# Designing a minibinder against a vitamin K epoxide reductase family protein

The target was a vitamin K epoxide reductase family protein from Actinomycetes, possibly a single domain of it.

Target sequence: MRIGRRSTPEAARLSMRFRAGGGPALARQRATVVSALVASAALSTVGCYQLGLIRHLPDPPLPMFDSDTVDASGEAYVVGRTPDGIAAAASAMATAALAVWGGPGVRRPKLLRVLTAIKATGDATGAVLLFVEQLQTHRKLCSWCTLASLAHLVTVPLTLPEALRD

Starting binder sequence: NKFQKILIAFLGAIFSLYIKQSEIEDKLYEIENKGDGSPEEEERLEKELKKAKIEMLEMTIMMQIILIKYLLQ

Backbone model:
Amino acid sequence: MRIGRRSTPEAARLSMRFRAGGGPALARQRATVVSALVASAALSTVGCYQLGLIRHLPDPPLPMFDSDTVDASGEAYVVGRTPDGIAAAASAMATAALAVWGGPGVRRPKLLRVLTAIKATGDATGAVLLFVEQLQTHRKLCSWCTLASLAHLVTVPLTLPEALRD
Amino acid sequence: NKFQKILIAFLGAIFSLYIKQSEIEDKLYEIENKGDGSPEEEERLEKELKKAKIEMLEMTIMMQIILIKYLLQ
Repeated sequence: MRIGRRSTPEAARLSMRFRAGGGPALARQRATVVSALVASAALSTVGCYQLGLIRHLPDPPLPMFDSDTVDASGEAYVVGRTPDGIAAAASAMATAALAVWGGPGVRRPKLLRVLTAIKATGDATGAVLLFVEQLQTHRKLCSWCTLASLAHLVTVPLTLPEALRD
Repeated sequence: NKFQKILIAFLGAIFSLYIKQSEIEDKLYEIENKGDGSPEEEERLEKELKKAKIEMLEMTIMMQIILIKYLLQ
């Protein structure tokens, strides 16, 4: 007897999930988008502070965090450009856009999966370098930038398995 | 599909604004290094720079909203 529409209910549900785009690959894709959104939202908040739209960045009650000091932009720092929180927030949205490009889950072309992993690795590398820079220059951490950095770091293990899948 | 085309359009707009921002920053940097720029021109350029950055922020937030809606469907 061929297994048709009368297979066990659990087998039918599993079959429907695979037809919907692959469970683990879809889960990683959605998690990548969530992580990129978290990073972008945190960096947008920093961008608002840097533009003067808000005057204070709230921090957790820990002595290592001083977002206002780390993210202060101004003409007193003539050598540096205006801190690029907005550009970083936009770059995180480019990562999210790449992550959804080509459709849901396992059906994405390998080229897009590889490009997404390359971008995510670049995001994480930049986040680590900036994290080290803020400790060396200010001896304090930006809590919002730290959140974004953690989110970027999370995107690497989420995107790399998909990039290496044949 | 319409979703991907909308995201591409926002990224394109952001890239254009980033180029405009970079051009304005280069002009302001040149004025600052020479130390002889007109205060009126410097103020005008700073206003244009802030406007370009605000527009980039708006586009980025719109992308955030669009992607949140995508995740919730």

All structures and effects on binding described here were predicted by computer, not measured.

## Trial 1: Q4D and Q64H

In the binder's first helix, Q4 lay against target W101. In its second, Q64 touched target L37, S40 and M93 and hydrogen-bonded to S40 and S44. The Q4D/Q64H variant was predicted to bind more tightly than the starting design and became the baseline.

D4 kept the W101 contact and added a hydrogen bond to the target backbone at G102. H64 retained the old packing, added target A41, and now hydrogen-bonded to the backbone of L37 and A41. Its ring may suit this largely nonpolar patch by combining a flat surface with polar nitrogens, though either replacement could have supplied the gain.

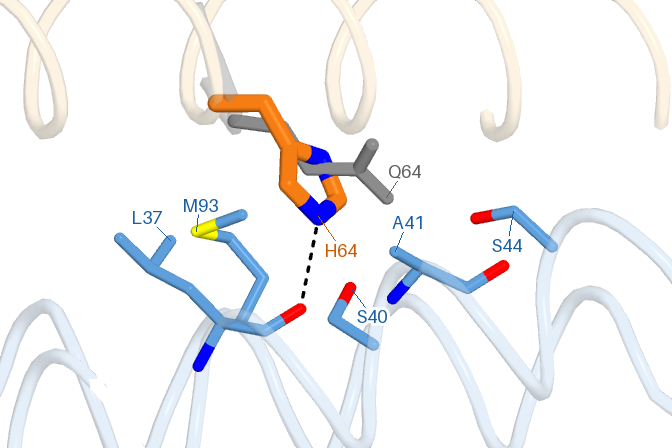
Q64H beside target L37, S40, A41, S44 and M93, with the old side chain gray, the new one orange and target residues blue. These views use one predicted model apiece and draw its polar contacts as dashes; the text goes by what most predictions agree on, which may be fewer bonds.

## Trial 2: L11Q and L71Q

Binder L11 rested on target A94 and W101, while binder L71 touched target R30 and V33 and hydrogen-bonded to R30 through its backbone. With both changed to glutamine, the design was a far weaker predicted binder than the baseline, and the model could not place it reliably. Burying amides against greasy surfaces costs them their water, a likely penalty at either site.

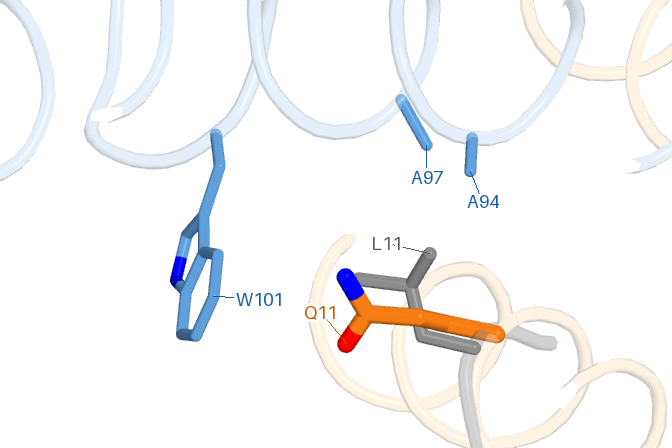
L11Q overlaid on the baseline pose, near target A94, A97 and W101.

## Trial 3: L7V and T60I

Binder L7 covered target A97, V100 and W101, and binder T60 sat against target A89 and M93. Computed binding for L7V/T60I was on par with the baseline, which stayed in place.

The shorter V7 no longer reached V100, and I60 traded M93 for target A90. Both sites apparently accepted a branched hydrocarbon, although a loss at one could have hidden a gain at the other.

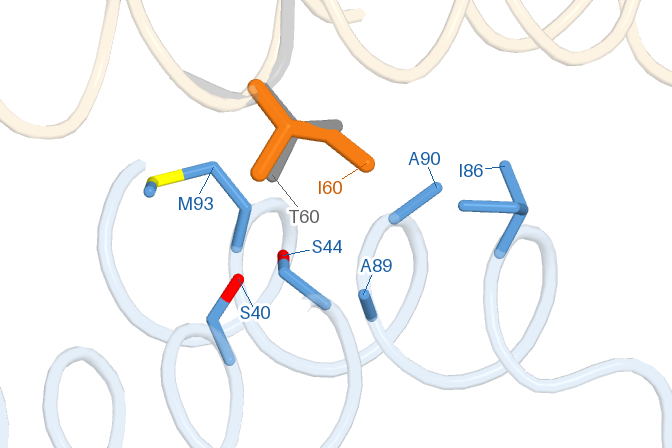
T60I among target residues including A89, A90 and M93.

## Trial 4: F10I and M63W

Binder F10 and M63, on different helices, both leaned on target M93. The F10I/M63W variant was predicted to bind much less tightly than the baseline, and no dependable bound arrangement emerged. A rigid tryptophan may not fit where a flexible methionine did, and isoleucine may be too short to stand in for the phenylalanine.

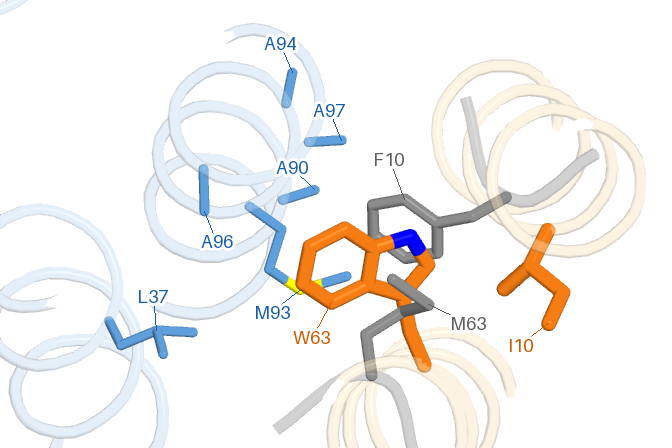
M63W and F10I around target M93, with L37, A94 and A97 nearby.

## Trial 5: D4Y and L7V

Binder D4 touched target W101 and bonded to the G102 backbone, and binder L7 spanned target A97, V100 and W101. The D4Y/L7V variant was a far weaker binder than the baseline in the model, with no well-defined position on the target.

Since L7V had been tolerated alongside T60I, suspicion fell mainly on the tyrosine. It probably could not reproduce the short aspartate's hydrogen bond to the target loop.

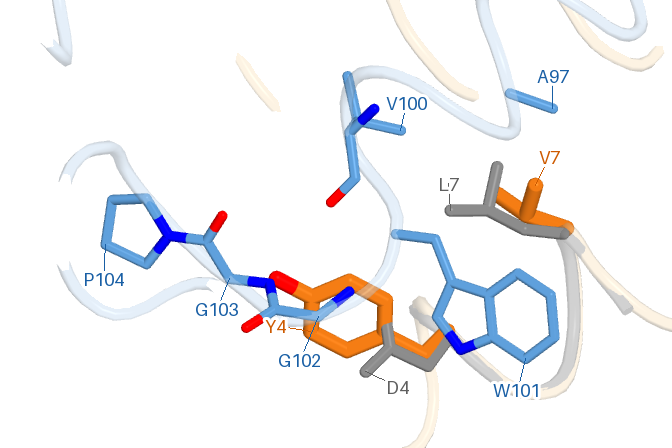
D4Y and L7V overlaid on the baseline pose, near target A97, V100, W101 and G102.

## Trial 6: F10I and T60V

Binder F10 contacted target M93, as did binder T60, which also met target A89. Predicted binding for F10I/T60V was weaker than that of the baseline.

I10 made no lasting contact, V60 touched only target A90, and binder D4 lost its hold on target W101 and G102. Uncovering M93 was a plausible cause. F10I had not abolished the pose here, which suggested that M63W contributed to the larger loss in trial 4.

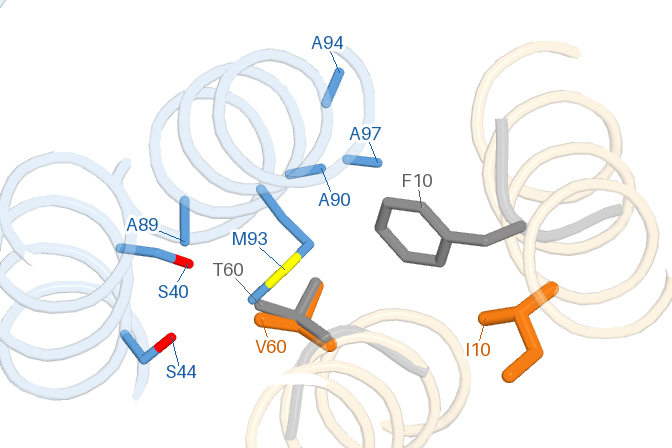
T60V and F10I near target A89, A90 and M93.

## Trial 7: L7I and K50R

Binder L7 lay across target A97, V100 and W101. At the other end of the interface, binder K50 hydrogen-bonded to the backbone of target L51. The L7I/K50R variant was predicted to bind more tightly than the baseline and took its place, carrying D4 and H64 forward.

I7 kept the same partners, while R50 kept the hydrogen bond and also packed against L51. Arginine's broad end group can do both jobs, but a better fit of the isoleucine could equally have helped.

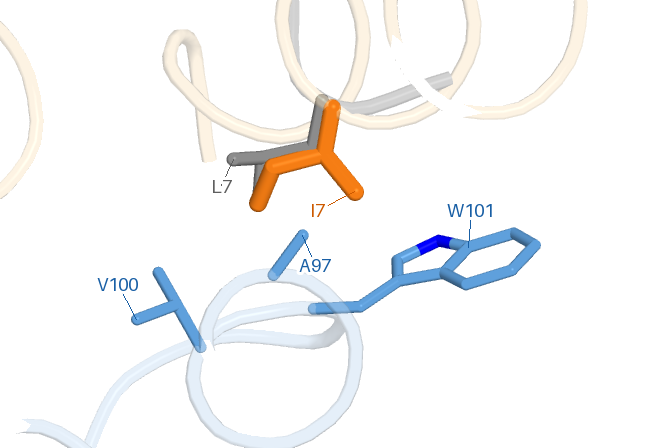
L7I against target A97, V100 and W101.

## Trial 8: K53H and M63F

Binder K53 ran along target L51 and I86 and formed a salt bridge with target D84, while binder M63 touched target M93. The K53H/M63F variant was a much weaker predicted binder than the baseline.

H53 kept the packing and gained a hydrogen bond to target T82, but the salt bridge disappeared, as expected for a shorter, mostly neutral side chain. F63 still met M93, so any harm from its ring was not evident in its own contacts.

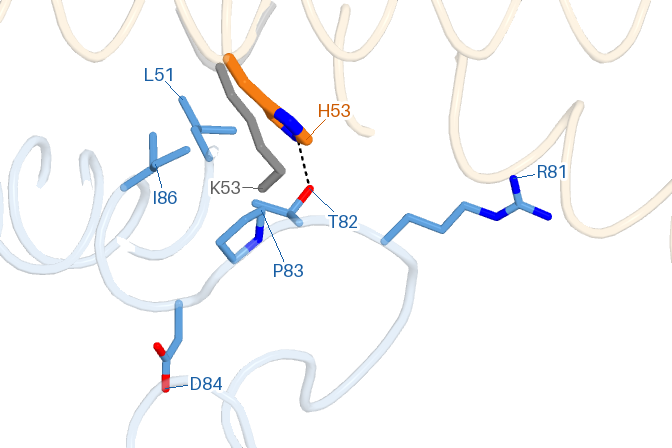
K53H near target L51, T82, D84 and I86.

## Trial 9: K53H and Y70V

This trial paired the same replacement of binder K53, the partner of target L51, D84 and I86, with one at binder Y70, which lay on target V100. Modelled binding was weaker than that of the baseline.

H53 held only L51, and V70 merely grazed V100. Both side chains seemed too short for their former jobs, and their shares of the loss could not be separated.

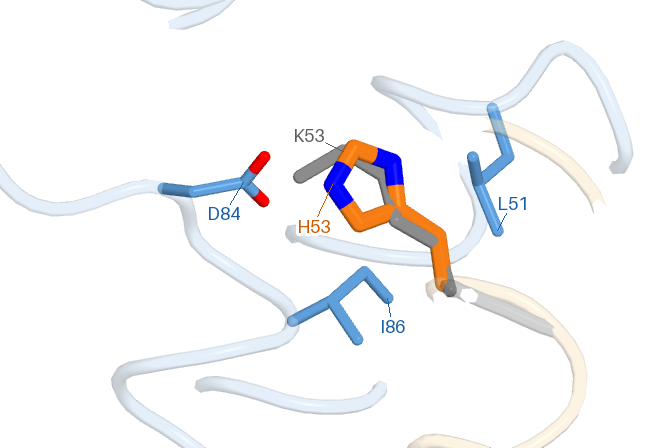
K53H beside target L51, D84 and I86.

## Trial 10: I7T and M59K

Binder I7 packed against target A97, V100 and W101, whereas binder M59 had no consistent partner on the target. The I7T/M59K variant was predicted to bind less tightly than the baseline.

T7 hydrogen-bonded to W101 but gave up the packing, and K59 stayed clear of the target. The new bond probably could not repay the lost hydrophobic contact, though an indirect effect of K59 remained possible.

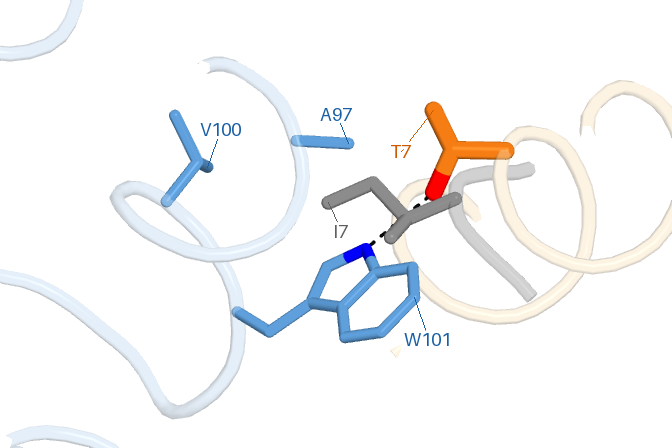
I7T near target A97, V100 and W101.

## Trial 11: K53H and M56H

Binder K53, bridged to target D84 and touching L51, shared target I86 with binder M56, which also reached target A90. The double histidine variant was a far weaker predicted binder than the baseline, and its placement was uncertain. Beyond the likely loss of the salt bridge, a polar ring at position 56 may have suited I86 and A90 poorly.

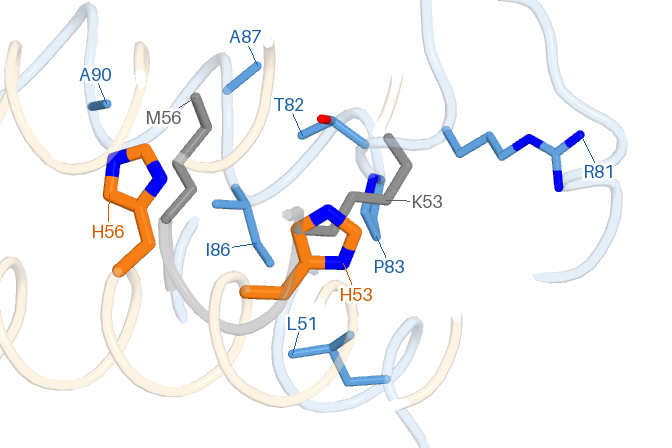
K53H and M56H near target L51, I86 and A90.

## Trial 12: Q21M and H64Q

Binder Q21 only brushed target D84. Binder H64 was seated among target L37, S40, A41 and M93, bonded to the backbone of L37 and A41. Computed binding for Q21M/H64Q fell far below that of the baseline.

M21 remained marginal. Q64 returned to its original bonds with target S40 and S44, and binder I7 and F10 lost packing contacts. Together with trial 1, this pointed to histidine as the better fit, although position 64 was never changed alone.

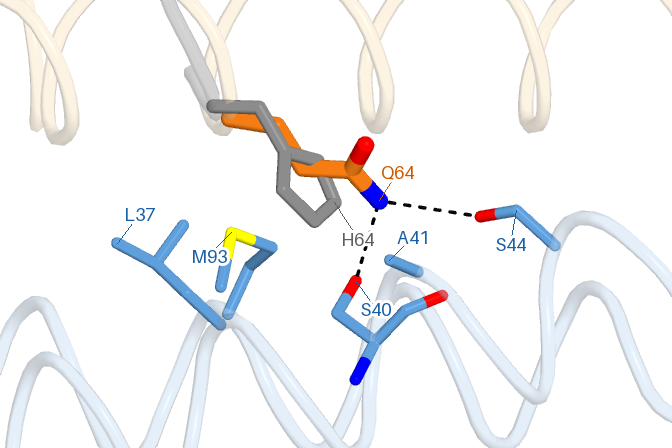
H64Q among target L37, S40, A41, S44 and M93.

## Trial 13: S22M and M63F

Binder S22 had no regular contact with the target, and binder M63 rested on target M93. The S22M/M63F variant was predicted to bind far less tightly than the baseline and did not settle into a credible pose. Every variant with an aromatic residue at position 63 had now suffered a large predicted loss, suggesting little room for a ring there, though each carried another replacement.

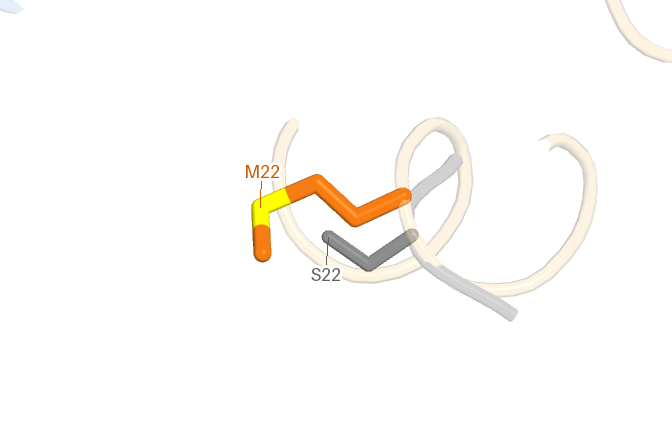
S22M overlaid on the baseline pose, with no target residue close enough to be drawn.

## Trial 14: L28M and K53R

Binder L28 made no sustained target contact, while binder K53 touched target L51 and I86 and paired with D84. The L28M/K53R variant was a weaker binder than the baseline in the model.

M28 likewise found no partner. R53 preserved the salt bridge and the I86 contact but left L51. Positive charge alone was apparently insufficient, and lysine's slimmer shape may have mattered, unless M28 acted indirectly.

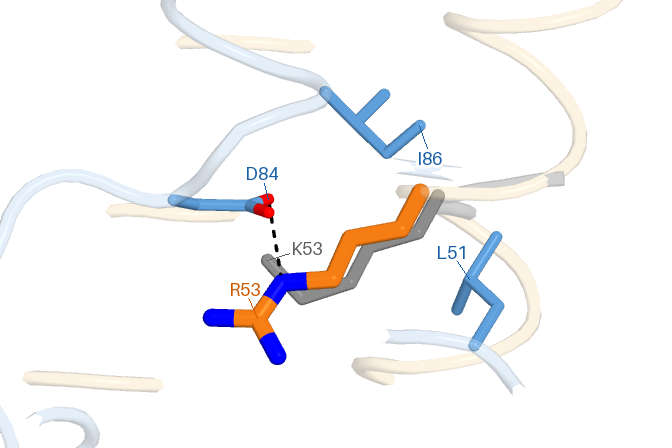
K53R beside target L51, D84 and I86.

## Trial 15: D4F and I68M

Binder D4 engaged target W101 and the G102 backbone, whereas binder I68 scarcely reached target L37. Predicted binding for D4F/I68M was much weaker than that of the baseline, with no trustworthy pose. Phenylalanine's side chain cannot make the aspartate's hydrogen bond, and the resemblance to trial 5 suggested that aromatic residues were unwelcome at position 4.

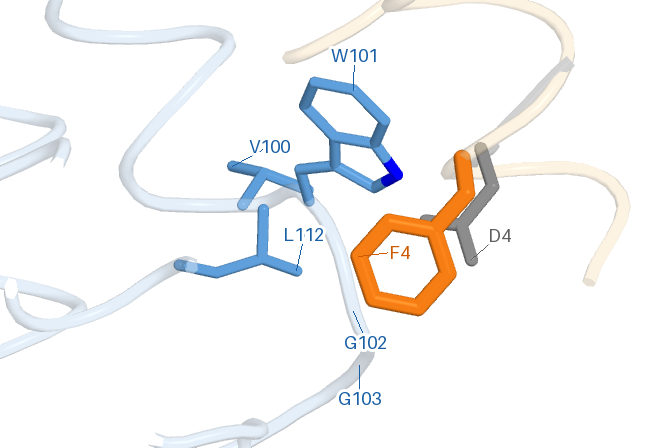
D4F overlaid on the baseline pose, near target V100, W101 and G102.

## Trial 16: N1Q and L71F

Binder N1 touched target G103. Binder L71 lay against target R30, V33 and V34, with a backbone hydrogen bond to R30. The N1Q/L71F variant was predicted to bind about as tightly as the baseline, which was retained.

Q1 lost the G103 contact. F71 exchanged V34 for target Q29 and V100, and the bond to R30 passed to binder L72. This end of the helix seemed able to rearrange around a larger hydrophobic residue.

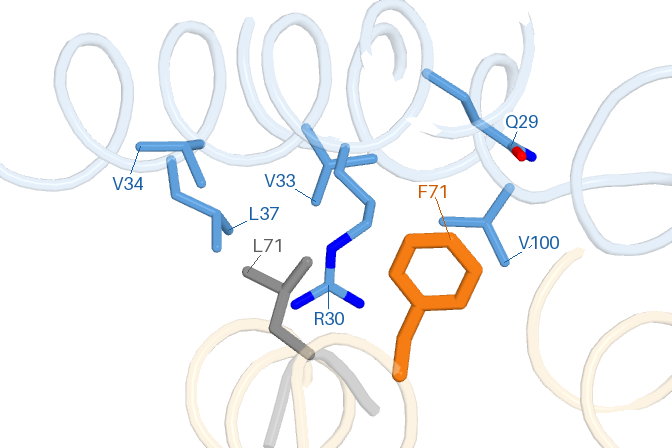
L71F among target Q29, R30, V33, V34 and V100.

## The design with Q4D, L7I, K50R and Q64H

The best design came from trial 7 and included both replacements from trial 1. It was predicted to bind far more tightly than the starting design, with a confidently modelled interface.

Final binder sequence: NKFDKIIIAFLGAIFSLYIKQSEIEDKLYEIENKGDGSPEEEERLEKELRKAKIEMLEMTIMMHIILIKYLLQ

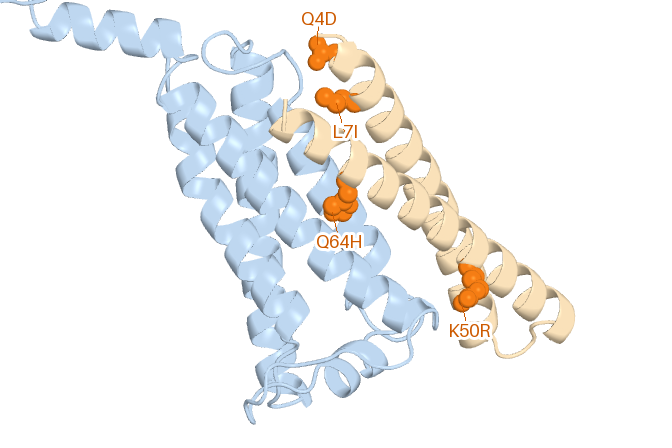
The whole final complex, with the target pale blue, the binder pale orange and side chains that differ from the start as orange spheres.

## What the predictions favor

The predictions favored two helices presenting mostly hydrophobic side chains to the target. Binder I7 and L11 covered the patch around target W101, F10 and M63 met target M93, M56 lay on target I86, and Y70 and L71 reached target V100 and V33, respectively. Isoleucine at binder position 60 and phenylalanine at 71 appeared tolerable.

The favored polar residues each had a specific partner: binder D4 at the target G102 backbone, H64 at the target L37 and A41 backbone, R50 at target L51, and K53 at target D84.

The predictions argued against aromatic residues at binder positions 4 and 63, polar ones at 7, 11, 56 and 71, shorter ones at 10 and 70, histidine or arginine at 53, and glutamine at 64. Because all replacements came in pairs, these preferences remain inferences, best supported where a pattern recurred with different partners, as at positions 4, 53, 63 and 64.